Client: The target is a crossover junction endodeoxyribonuclease: MTAVLGIDPGCSGALVLVTEQGGYIDHLAMPTIKVGTKSRVNGAAVAAWVRQYGITHAYLEQVGAMPGQGTASMFTFGHAAGVAEGILQGLGIPYTLVTPQAWKKSAGLIGSDKDAARSRAIQLYPELRALDAKAKGQAIADALLIARFGIGVK

The starting design is an antibody Fv: VH: QVQLVQSGAEVKKPGSSVKVSCKASGYTSTLYFISWVRQAPGQGLEYLGYIVMKHGYTNYNDKFKGRVTITADKSTSTAYMELSSLRSEDTAVYYCARSSISSDPTSLDVWGQGTMVTVSS VL: DVVMTQSPLSLPVTLGQPASISCRSSQSLLSFFGHTLLYWFQQRPGQSPRRLIYKASNLDSGVPDRFSGSGSGTDFTLKISRVEAEDVGVYYCMQGVPGPPTFGQGTKLEIK

The predicted pose of the binder on its target:
């Protein structure tokens, strides 16, 4: 089995599946549920979707404190990443944490604007219409490039 | 056991289009790829592209850019390959081949019987 | 595109004797996960291709164990330990690395 999972964590993130050659298989915008007034990652929905596939390896973007990011925002993002990591562990899926710097460098995006990853993904996957949406397409693009970095494909 | 059954032979004039069907049967999910490969008479094999049956995403060999269109009808488990602006060089047997979603589209583990397309004036 | 070169292109063999087919790629077929993305197909006269071997050395279900694949990097071999009459046909290697898959020219195996 050679399906590879790329994960852009967070409630605005996405999961993407590619082949070991970087061929697109499927994607899922990060499912969420409401807990009080806040949205959280819906771990049950993520697990159900992931179990449909035989995953060889997952590449999860590593979260860390960023300049200018508020404490509540950092906690919420860390919780979402923790849910994703916990699901991988619970399902026994091997995974690697990938820094934003590492995958952006591999894709030639260091110093580029925020939409550069989506533009790059559209060049690589011109038939993938989900990339046309600005916000949701950005999360899918990031997850695609994370997976491509993980499999060593430019 | 999955079987791939293709539509019958076609004779076409240069400049026209052809659409070949590939019906999958047997116990299976939609978690597979259908690839298209062609073989000109007395020649080797040439890859055209694939479709993901679950949602219809396609990927094409750049050599056929703009001339090949691969589609699917999930309700009938049927994939289609359409080649436009036909030339005599497009005379070939066209095969569909399946790959499990847990492999890659190039694994090609089940093949259709082939469809002869003849392009002549 | 990766170029696949087969030799010989024609292979007459006496029944019961071994046969060996070589395939060479213009670049390494090793994937990031350590898989060698090389495949062997048999096309009997008048039939569609049939996969024999996946990922260089793994025999497909229902393929006789007289068939074997070996090799790594850029040099690969398909062997038949004892050729039988049903083995007549054309054999193709194919690569599955990123980009379009490409096939060797084919090796026509015949009984002499």
């Amino acid at each position: 089995m050679t399906a590879v999972l790329g994960i852009d964590p967070g409630c605005s993130g996405a999961l993407v599946l590619v082949t070991e050659q970087g061929g697109y298989i499927d994607h899922l915008a990060m499912p969420t549920i409401k807990v009080g007034t806040k949205s959280r990652v819906n771990g049950a929905a993520v697990a159900a979707w992931v179990r449909q596939y035989g995953i060889t390896h997952a590449y999860l973007e590593q979260v860390g404190a960023m300049p200018g990011q508020g404490t509540a925002s950092m906690f919420t993002f860390g919780h979402a990443a923790g849910v994703a990591e916990g699901i991988l562990q619970g399902l026994g899926i091997p995974y690697t944490l990938v820094t934003p710097q590492a995958w952006k460098k591999s894709a030639g995006l260091i110093g580029s604007d925020k939409d550069a990853a989506r533009s790059r993904a559209i060049q690589l996957y011109p038939e993938l219409r989900a990339l046309d949406a600005k916000a949701k397409g950005q999360a899918i693009a990031d997850a695609l490039l994370i997976a491509r970095f993980g499999i060593g494909v430019k | 056991q999955v079987q791939l059954v293709q539509s019958g032979a076609e004779v076409k004039k240069p400049g026209s289009s052809v659409k070949v069907s590939c019906k999958a049967s047997g116990y299976t999910s939609t978690l597979y790829f259908i690839s298209w490969v062609r073989q000109a008479p007395g020649q080797g094999l040439e890859y055209l592209g694939y479709i993901v049956m679950k949602h219809g995403y396609t990927n094409y060999n750049d050599k056929f850019k703009g001339r090949v269109t691969i589609t699917a009808d999930k309700s009938t488990s049927t994939a289609y390959m359409e080649l436009s602006s036909l030339r005599s060089e497009d005379t070939a047997v066209y095969y569909c081949a399946r790959s499990s979603i847990s492999s890659d589209p190039t694994s090609l583990d089940v093949w259709g019987q082939g469809t002869m397309v003849t392009v002549s004036s | 595109d990766v170029v696949m070169t087969q030799s010989p292109l024609s292979l007459p063999v006496t029944l019961g004797q071994p046969a060996s087919i070589s395939c060479r790629s213009s670049q390494s077929l090793l994937s990031f996960f350590g898989h060698t993305l090389l495949y062997w197909f048999q096309q009997r006269p008048g039939q569609s291709p049939r996969r024999l071997i996946y990922k260089a050395s793994n025999l497909d279900s229902g393929v006789p164990d007289r068939f074997s694949g070996s090799g790594s990097g850029t040099d690969f071999t398909l062997k038949i330990s004892r050729v039988e009459a049903e083995d007549v046909g054309v054999y193709y290697c194919m690569q599955g690395v990123p980009g379009p898959p490409t096939f060797g020219q084919g090796t026509k195996l015949e009984i002499k």

How does it sit?

Consultant: Every structure and binding outcome here is a computed prediction, not a measurement. H: and L: mark the binder's heavy and light chains, target residues have no prefix, and numbering is sequential along each chain.

CDR-H2 lies against a target strand, where H:K54 forms a salt bridge with D26, and H:H55 and H:Y57 rest on Y24. CDR-H3 reaches M1, T2 and Y53. CDR-L1 hydrogen-bonds to E20 and covers I151, while CDR-L3 meets Q21. This design is our first template, the running best against which each candidate is compared.

Client: What happens with H:K54Q and H:P105Y?

Consultant: The modelled interface deteriorates sharply, so the template stays. H:K54 pairs with D26 and hydrogen-bonds to Y53, whereas H:P105 in CDR-H3 only grazes T19. The candidate cannot be placed reliably on the target. Losing the positive charge is a plausible cause, but so is putting a bulky tyrosine into the loop.

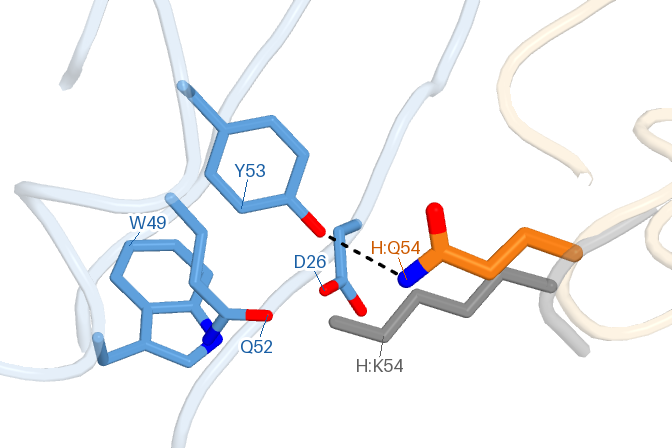
H:K54Q beside D26, W49, Q52 and Y53, with the old side chain gray, the new one orange and target residues blue. Throughout, dashed lines are the polar contacts of just the one model drawn; the description keeps to bonds found in a majority of the models.

Client: And L:F32K?

Consultant: It is predicted to strengthen binding, and this candidate becomes the template. The CDR-L1 phenylalanine lies against I151 and G152. Lysine keeps the I151 contact and adds a hydrogen bond to the G150 backbone. Carbonyls at a helix end are often free to accept such bonds, which probably suits the charged tip.

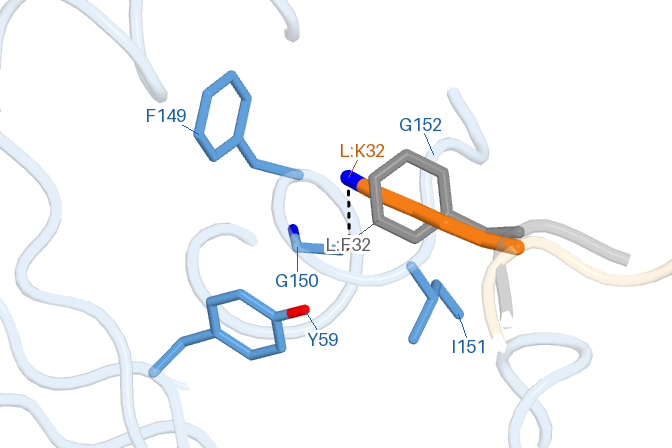
L:F32K near F149, G150, I151 and G152.

Client: How about L:F33T with L:P98Q?

Consultant: The modelled interface improves, and both carry forward. In CDR-L1, L:F33 spreads across V4, E20, T56, H57, Y59 and I151; threonine reaches only E20 and H57, but hydrogen-bonds to E20. In CDR-L3, L:Q98 touches Q21 more lightly than proline does. The heavy chain also trades contacts, losing hydrogen bonds to T2 and Q21 and gaining others to the Y24 and G54 backbones. Neither substitution can be credited alone.

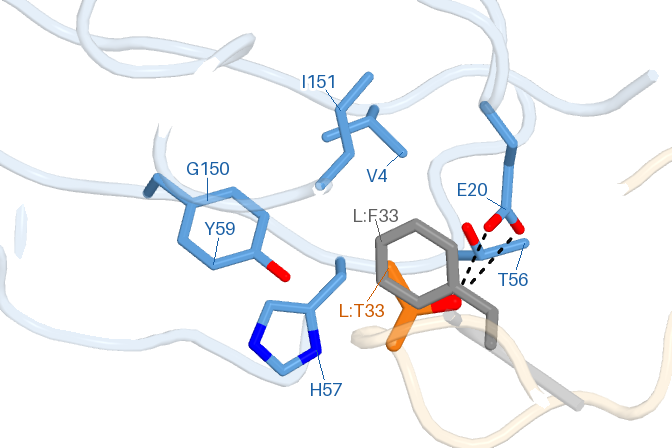
L:F33T among V4, E20, H57, Y59 and I151.

Client: What do L:G99S and L:P101W do?

Consultant: They are expected to hurt badly and are dropped. In CDR-L3, serine loses glycine's faint touch on Q21, and tryptophan lies against Q21 where proline meets M1. Heavy-chain contacts with Y53, M1 and Y24 disappear too. Replacing both glycine and proline may reshape the loop and shift the whole Fv.

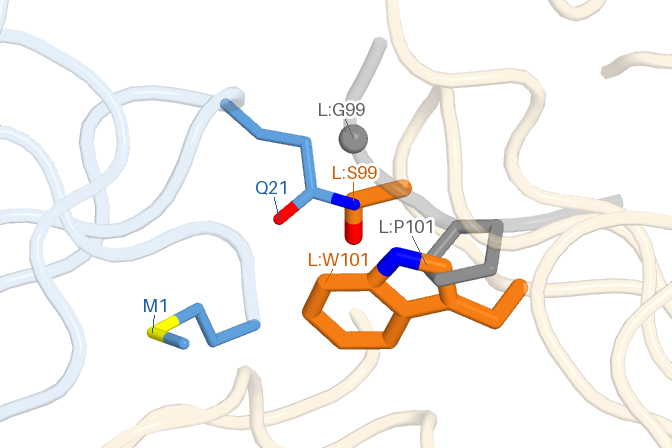
L:P101W and L:G99S with M1 and Q21.

Client: What about H:H55V?

Consultant: Binding is predicted to weaken greatly, so histidine stays. It rests on Y24 and hydrogen-bonds to the I25 backbone, while the valine candidate has no dependable docking arrangement. This strand probably needs a partner with more reach and a hydrogen-bonding group.

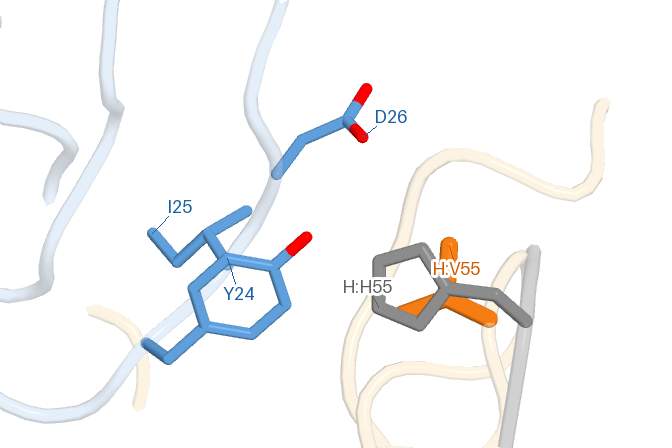
H:H55V laid onto the earlier design's pose, beside Y24, I25 and D26.

Client: And L:K32L together with L:H35L?

Consultant: The modelled interface deteriorates severely, and neither is kept. In this template, L:K32 sits against I151 and G152, and L:H35 skims E20 and T56. The candidate's placement is uncertain. Removing polar groups from CDR-L1 may be costly, though the effects cannot be separated.

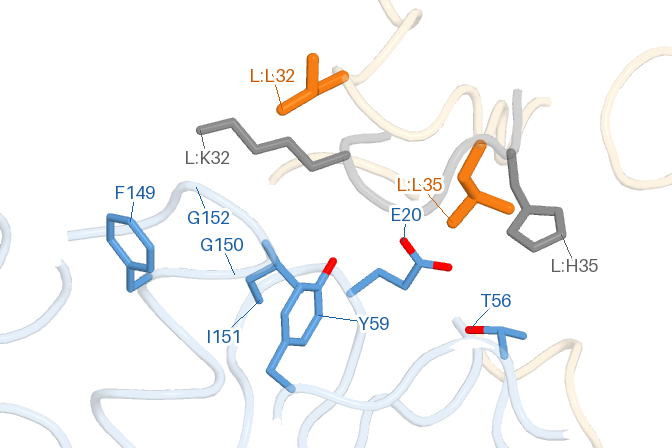
L:K32L and L:H35L laid onto the earlier design's pose, near E20, T56, I151 and G152.

Client: How does H:Y50N fare?

Consultant: It is expected to hurt considerably, leaving the template unchanged. This CDR-H2 tyrosine hydrogen-bonds to the Y24 backbone, whereas asparagine makes no lasting contact, presumably being too short. CDR-H3 also loses its backbone bonds to G54, and new contacts with M1, T2 and T19 apparently do not compensate.

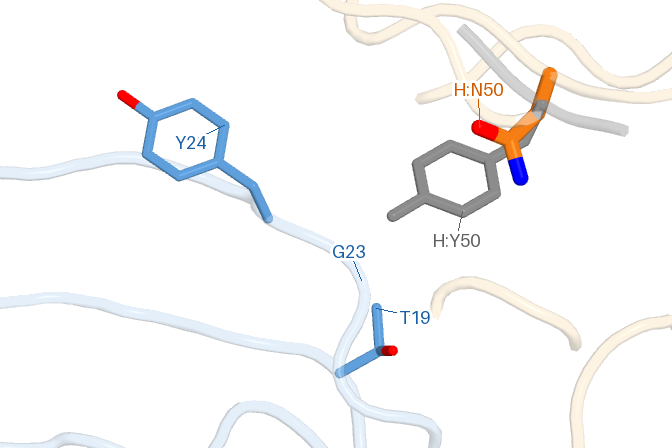
H:Y50N with T19, G23 and Y24.

Client: What of H:P105L plus H:L108D?

Consultant: Predicted binding is about the same, so the template stands. Both lie in CDR-H3. H:L105 gives up proline's contact with G54, and neither residue at H:108 steadily engages the target. H:S103 gains hydrogen bonds to the R51 and Q52 backbones, perhaps offsetting bonds lost elsewhere to G54, M1 and E20.

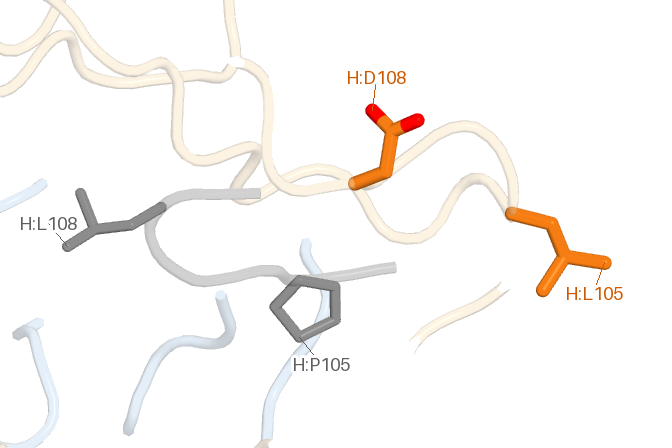
H:P105L and H:L108D, with the old binder laid onto the new pose.

Client: And L:H35Q with L:L37K?

Consultant: This CDR-L1 pair is predicted to weaken binding markedly and is set aside. L:Q35 loses histidine's light contact with E20 and T56. Where leucine simply lies against E20, L:K37 forms a salt bridge and also meets T2. Yet heavy-chain contacts with M1, Y24 and G54 are lost, suggesting that a local charge pair cannot make up for a disturbed overall fit.

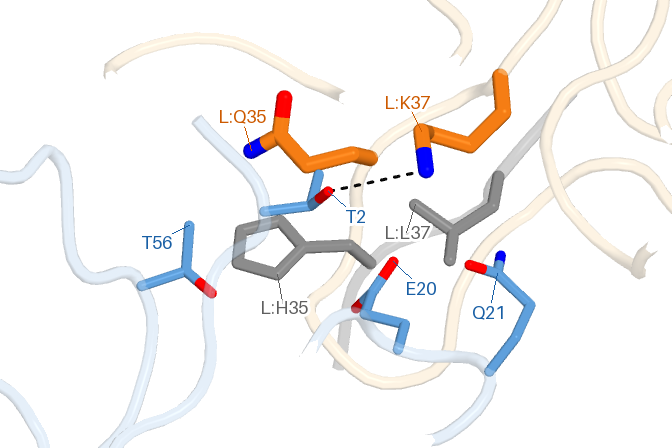
L:L37K and L:H35Q near T2, E20, Q21 and T56.

Client: What happens with H:H55R, H:T106G and L:T33F together?

Consultant: The modelled interface improves, making this the template. H:R55 still rests on Y24, but exchanges histidine's I25 bond for a salt bridge with D26 and hydrogen bonds to Y24 and the H27 backbone. L:F33 gives up threonine's E20 hydrogen bond and again covers the broad patch around V4, Y59 and I151. In CDR-H3, glycine loses a marginal touch on M1. Charge pairing and aromatic coverage are both plausible contributors, but neither is isolated.

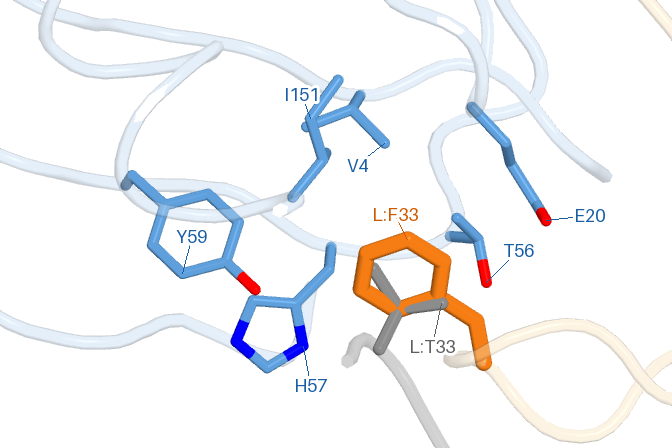
L:T33F among V4, E20, T56, H57, Y59 and I151.

Client: How about L:Q98L?

Consultant: The modelled interface holds level, and glutamine stays. It only brushes Q21, and leucine makes no persistent contact, so little seems to depend on either.

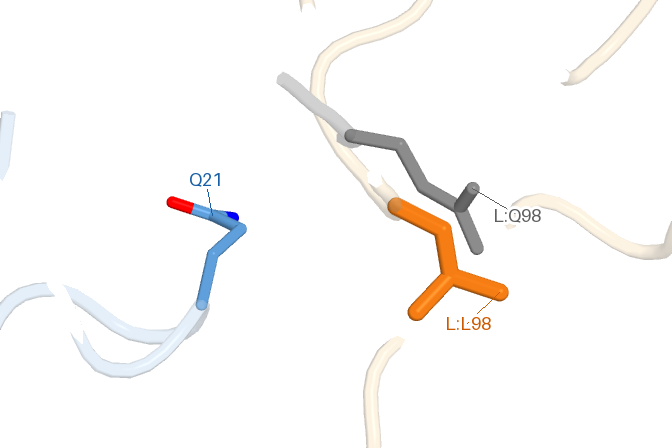
L:Q98L beside Q21.

Client: And L:L37T with L:V97A?

Consultant: They are expected to hurt greatly and are not adopted. L:L37 lightly touches T2 and E20, and the backbone of L:V97 in CDR-L3 hydrogen-bonds to Q21. No trustworthy pose emerges for the candidate. Those contacts hardly explain the loss, since alanine retains the backbone groups; the larger side chains may support the loops.

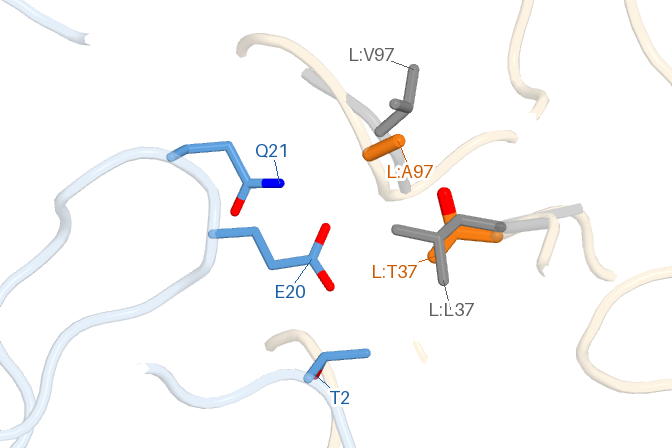
L:V97A and L:L37T laid onto the earlier design's pose, near T2, E20 and Q21.

Client: What does L:H35E do?

Consultant: Predicted binding weakens drastically, so the template keeps histidine. It lies against T2 here, while the glutamate candidate cannot be positioned with confidence. Repulsion from nearby E20 is possible. Candidates with neutral leucine or glutamine also fare poorly, albeit alongside other substitutions, so the ring itself may matter.

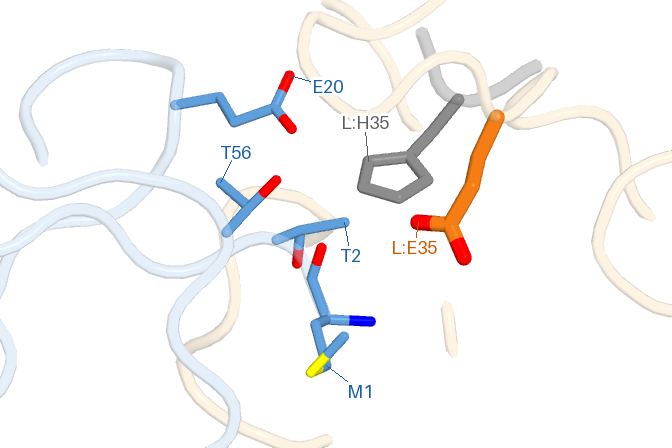
L:H35E laid onto the earlier design's pose, with M1, T2, E20 and T56.

Client: What about H:Y57I?

Consultant: It is expected to make little difference, and tyrosine remains. Isoleucine loses Y125 but preserves contact with Y24, E127 and L128, while the neighbouring H:T58 backbone gains a hydrogen bond to E127. Hydrophobic bulk seems sufficient here, with or without a ring.

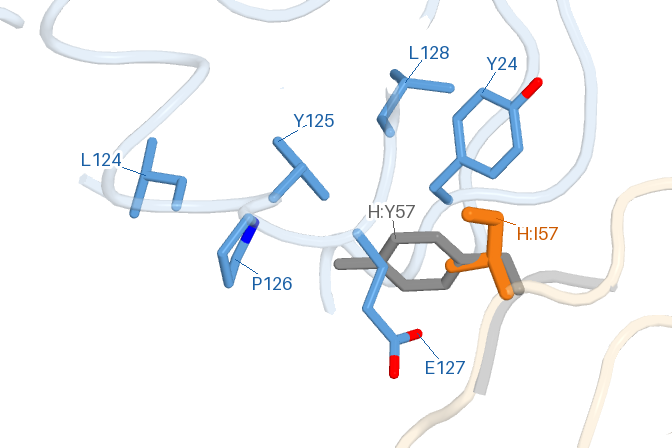
H:Y57I against Y24, Y125, E127 and L128.

Client: And H:S103L with L:F33G?

Consultant: The modelled interface deteriorates steeply, and both are dropped. In CDR-H3, H:S103L merely swaps a glancing contact with M1 for one with G54. Glycine, however, reduces the broad footprint of L:F33 to a faint touch on H57, and L:K32 loses its G150 bond. Uncovering that patch is the likelier cause, though the pairing leaves doubt.

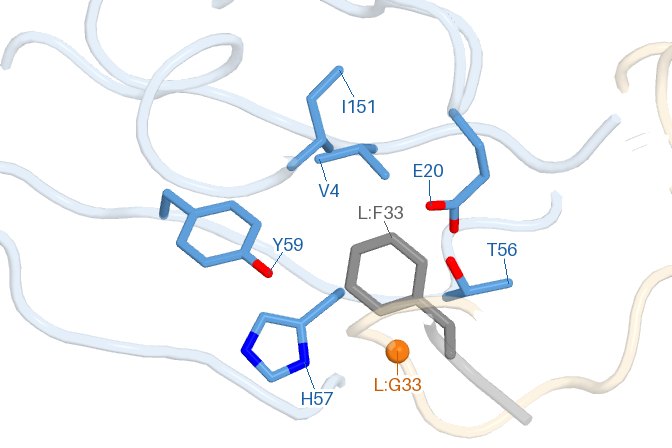
L:F33G with V4, E20, H57, Y59 and I151.

Client: How do H:R55K and L:G96E fare?

Consultant: Together they are predicted to strengthen binding, and both enter the template. Lysine loses arginine's hydrogen bonds to Y24 and H27, but keeps the Y24 packing and D26 salt bridge. In CDR-L3, glycine scarcely meets Q21, whereas L:E96 lies against M1 and bonds to Q21 through its backbone, in place of L:V97. It forms no salt bridge, so any benefit from it may come from packing and loop shape.

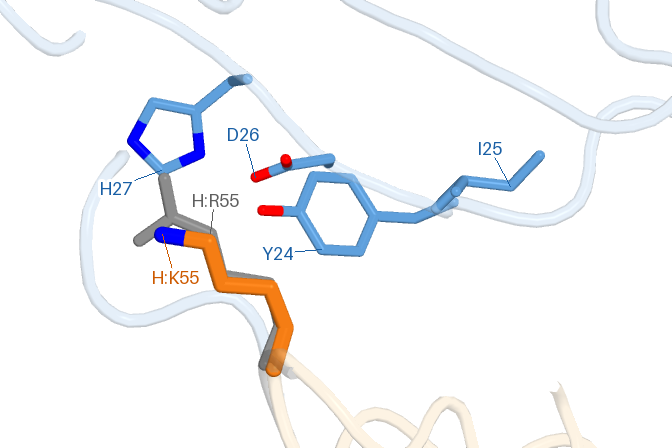
H:R55K beside Y24, I25, D26 and H27.

Client: Which design ranks highest overall?

Consultant: That candidate, whose modelled interface is confidently placed and far better than the start's. It differs from the start by H:H55K, H:T106G, L:F32K, L:G96E and L:P98Q.

Its sequence is: VH: QVQLVQSGAEVKKPGSSVKVSCKASGYTSTLYFISWVRQAPGQGLEYLGYIVMKKGYTNYNDKFKGRVTITADKSTSTAYMELSSLRSEDTAVYYCARSSISSDPGSLDVWGQGTMVTVSS VL: DVVMTQSPLSLPVTLGQPASISCRSSQSLLSKFGHTLLYWFQQRPGQSPRRLIYKASNLDSGVPDRFSGSGSGTDFTLKISRVEAEDVGVYYCMQEVQGPPTFGQGTKLEIK

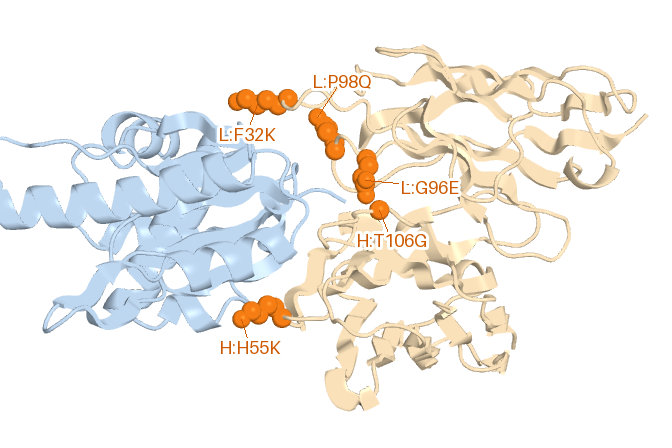
The whole final complex, with the target pale blue, the binder pale orange and side chains that differ from the start as orange spheres.

Client: So what does this target want from a binder?

Consultant: The predictions favor long, positive side chains at H:54 and H:55 facing D26, with hydrophobic bulk at H:57 over Y24 and L128. H:F33 covers M1, T19 and I25, while CDR-H3 pairs its backbone with those of M1, Q52 and G54.

On the light chain, they favor lysine at L:32 for the G150 backbone, and L:S31 and L:H35 as hydrogen-bond partners for E20. Phenylalanine at L:33 gives broad coverage around H57 and Y59, though threonine is workable in combination. L:E96 adds contact with M1 and Q21, while L:98 appears tolerant.

They argue against valine at H:55, a short replacement for H:Y50 and an acid at L:35. Less certainly, because the substitutions come in pairs, they also disfavor neutralizing H:K54, removing the L:33 side chain, and replacing L:L37, L:V97, L:G99 or L:P101, whose modest target contacts may understate their role in shaping the loops.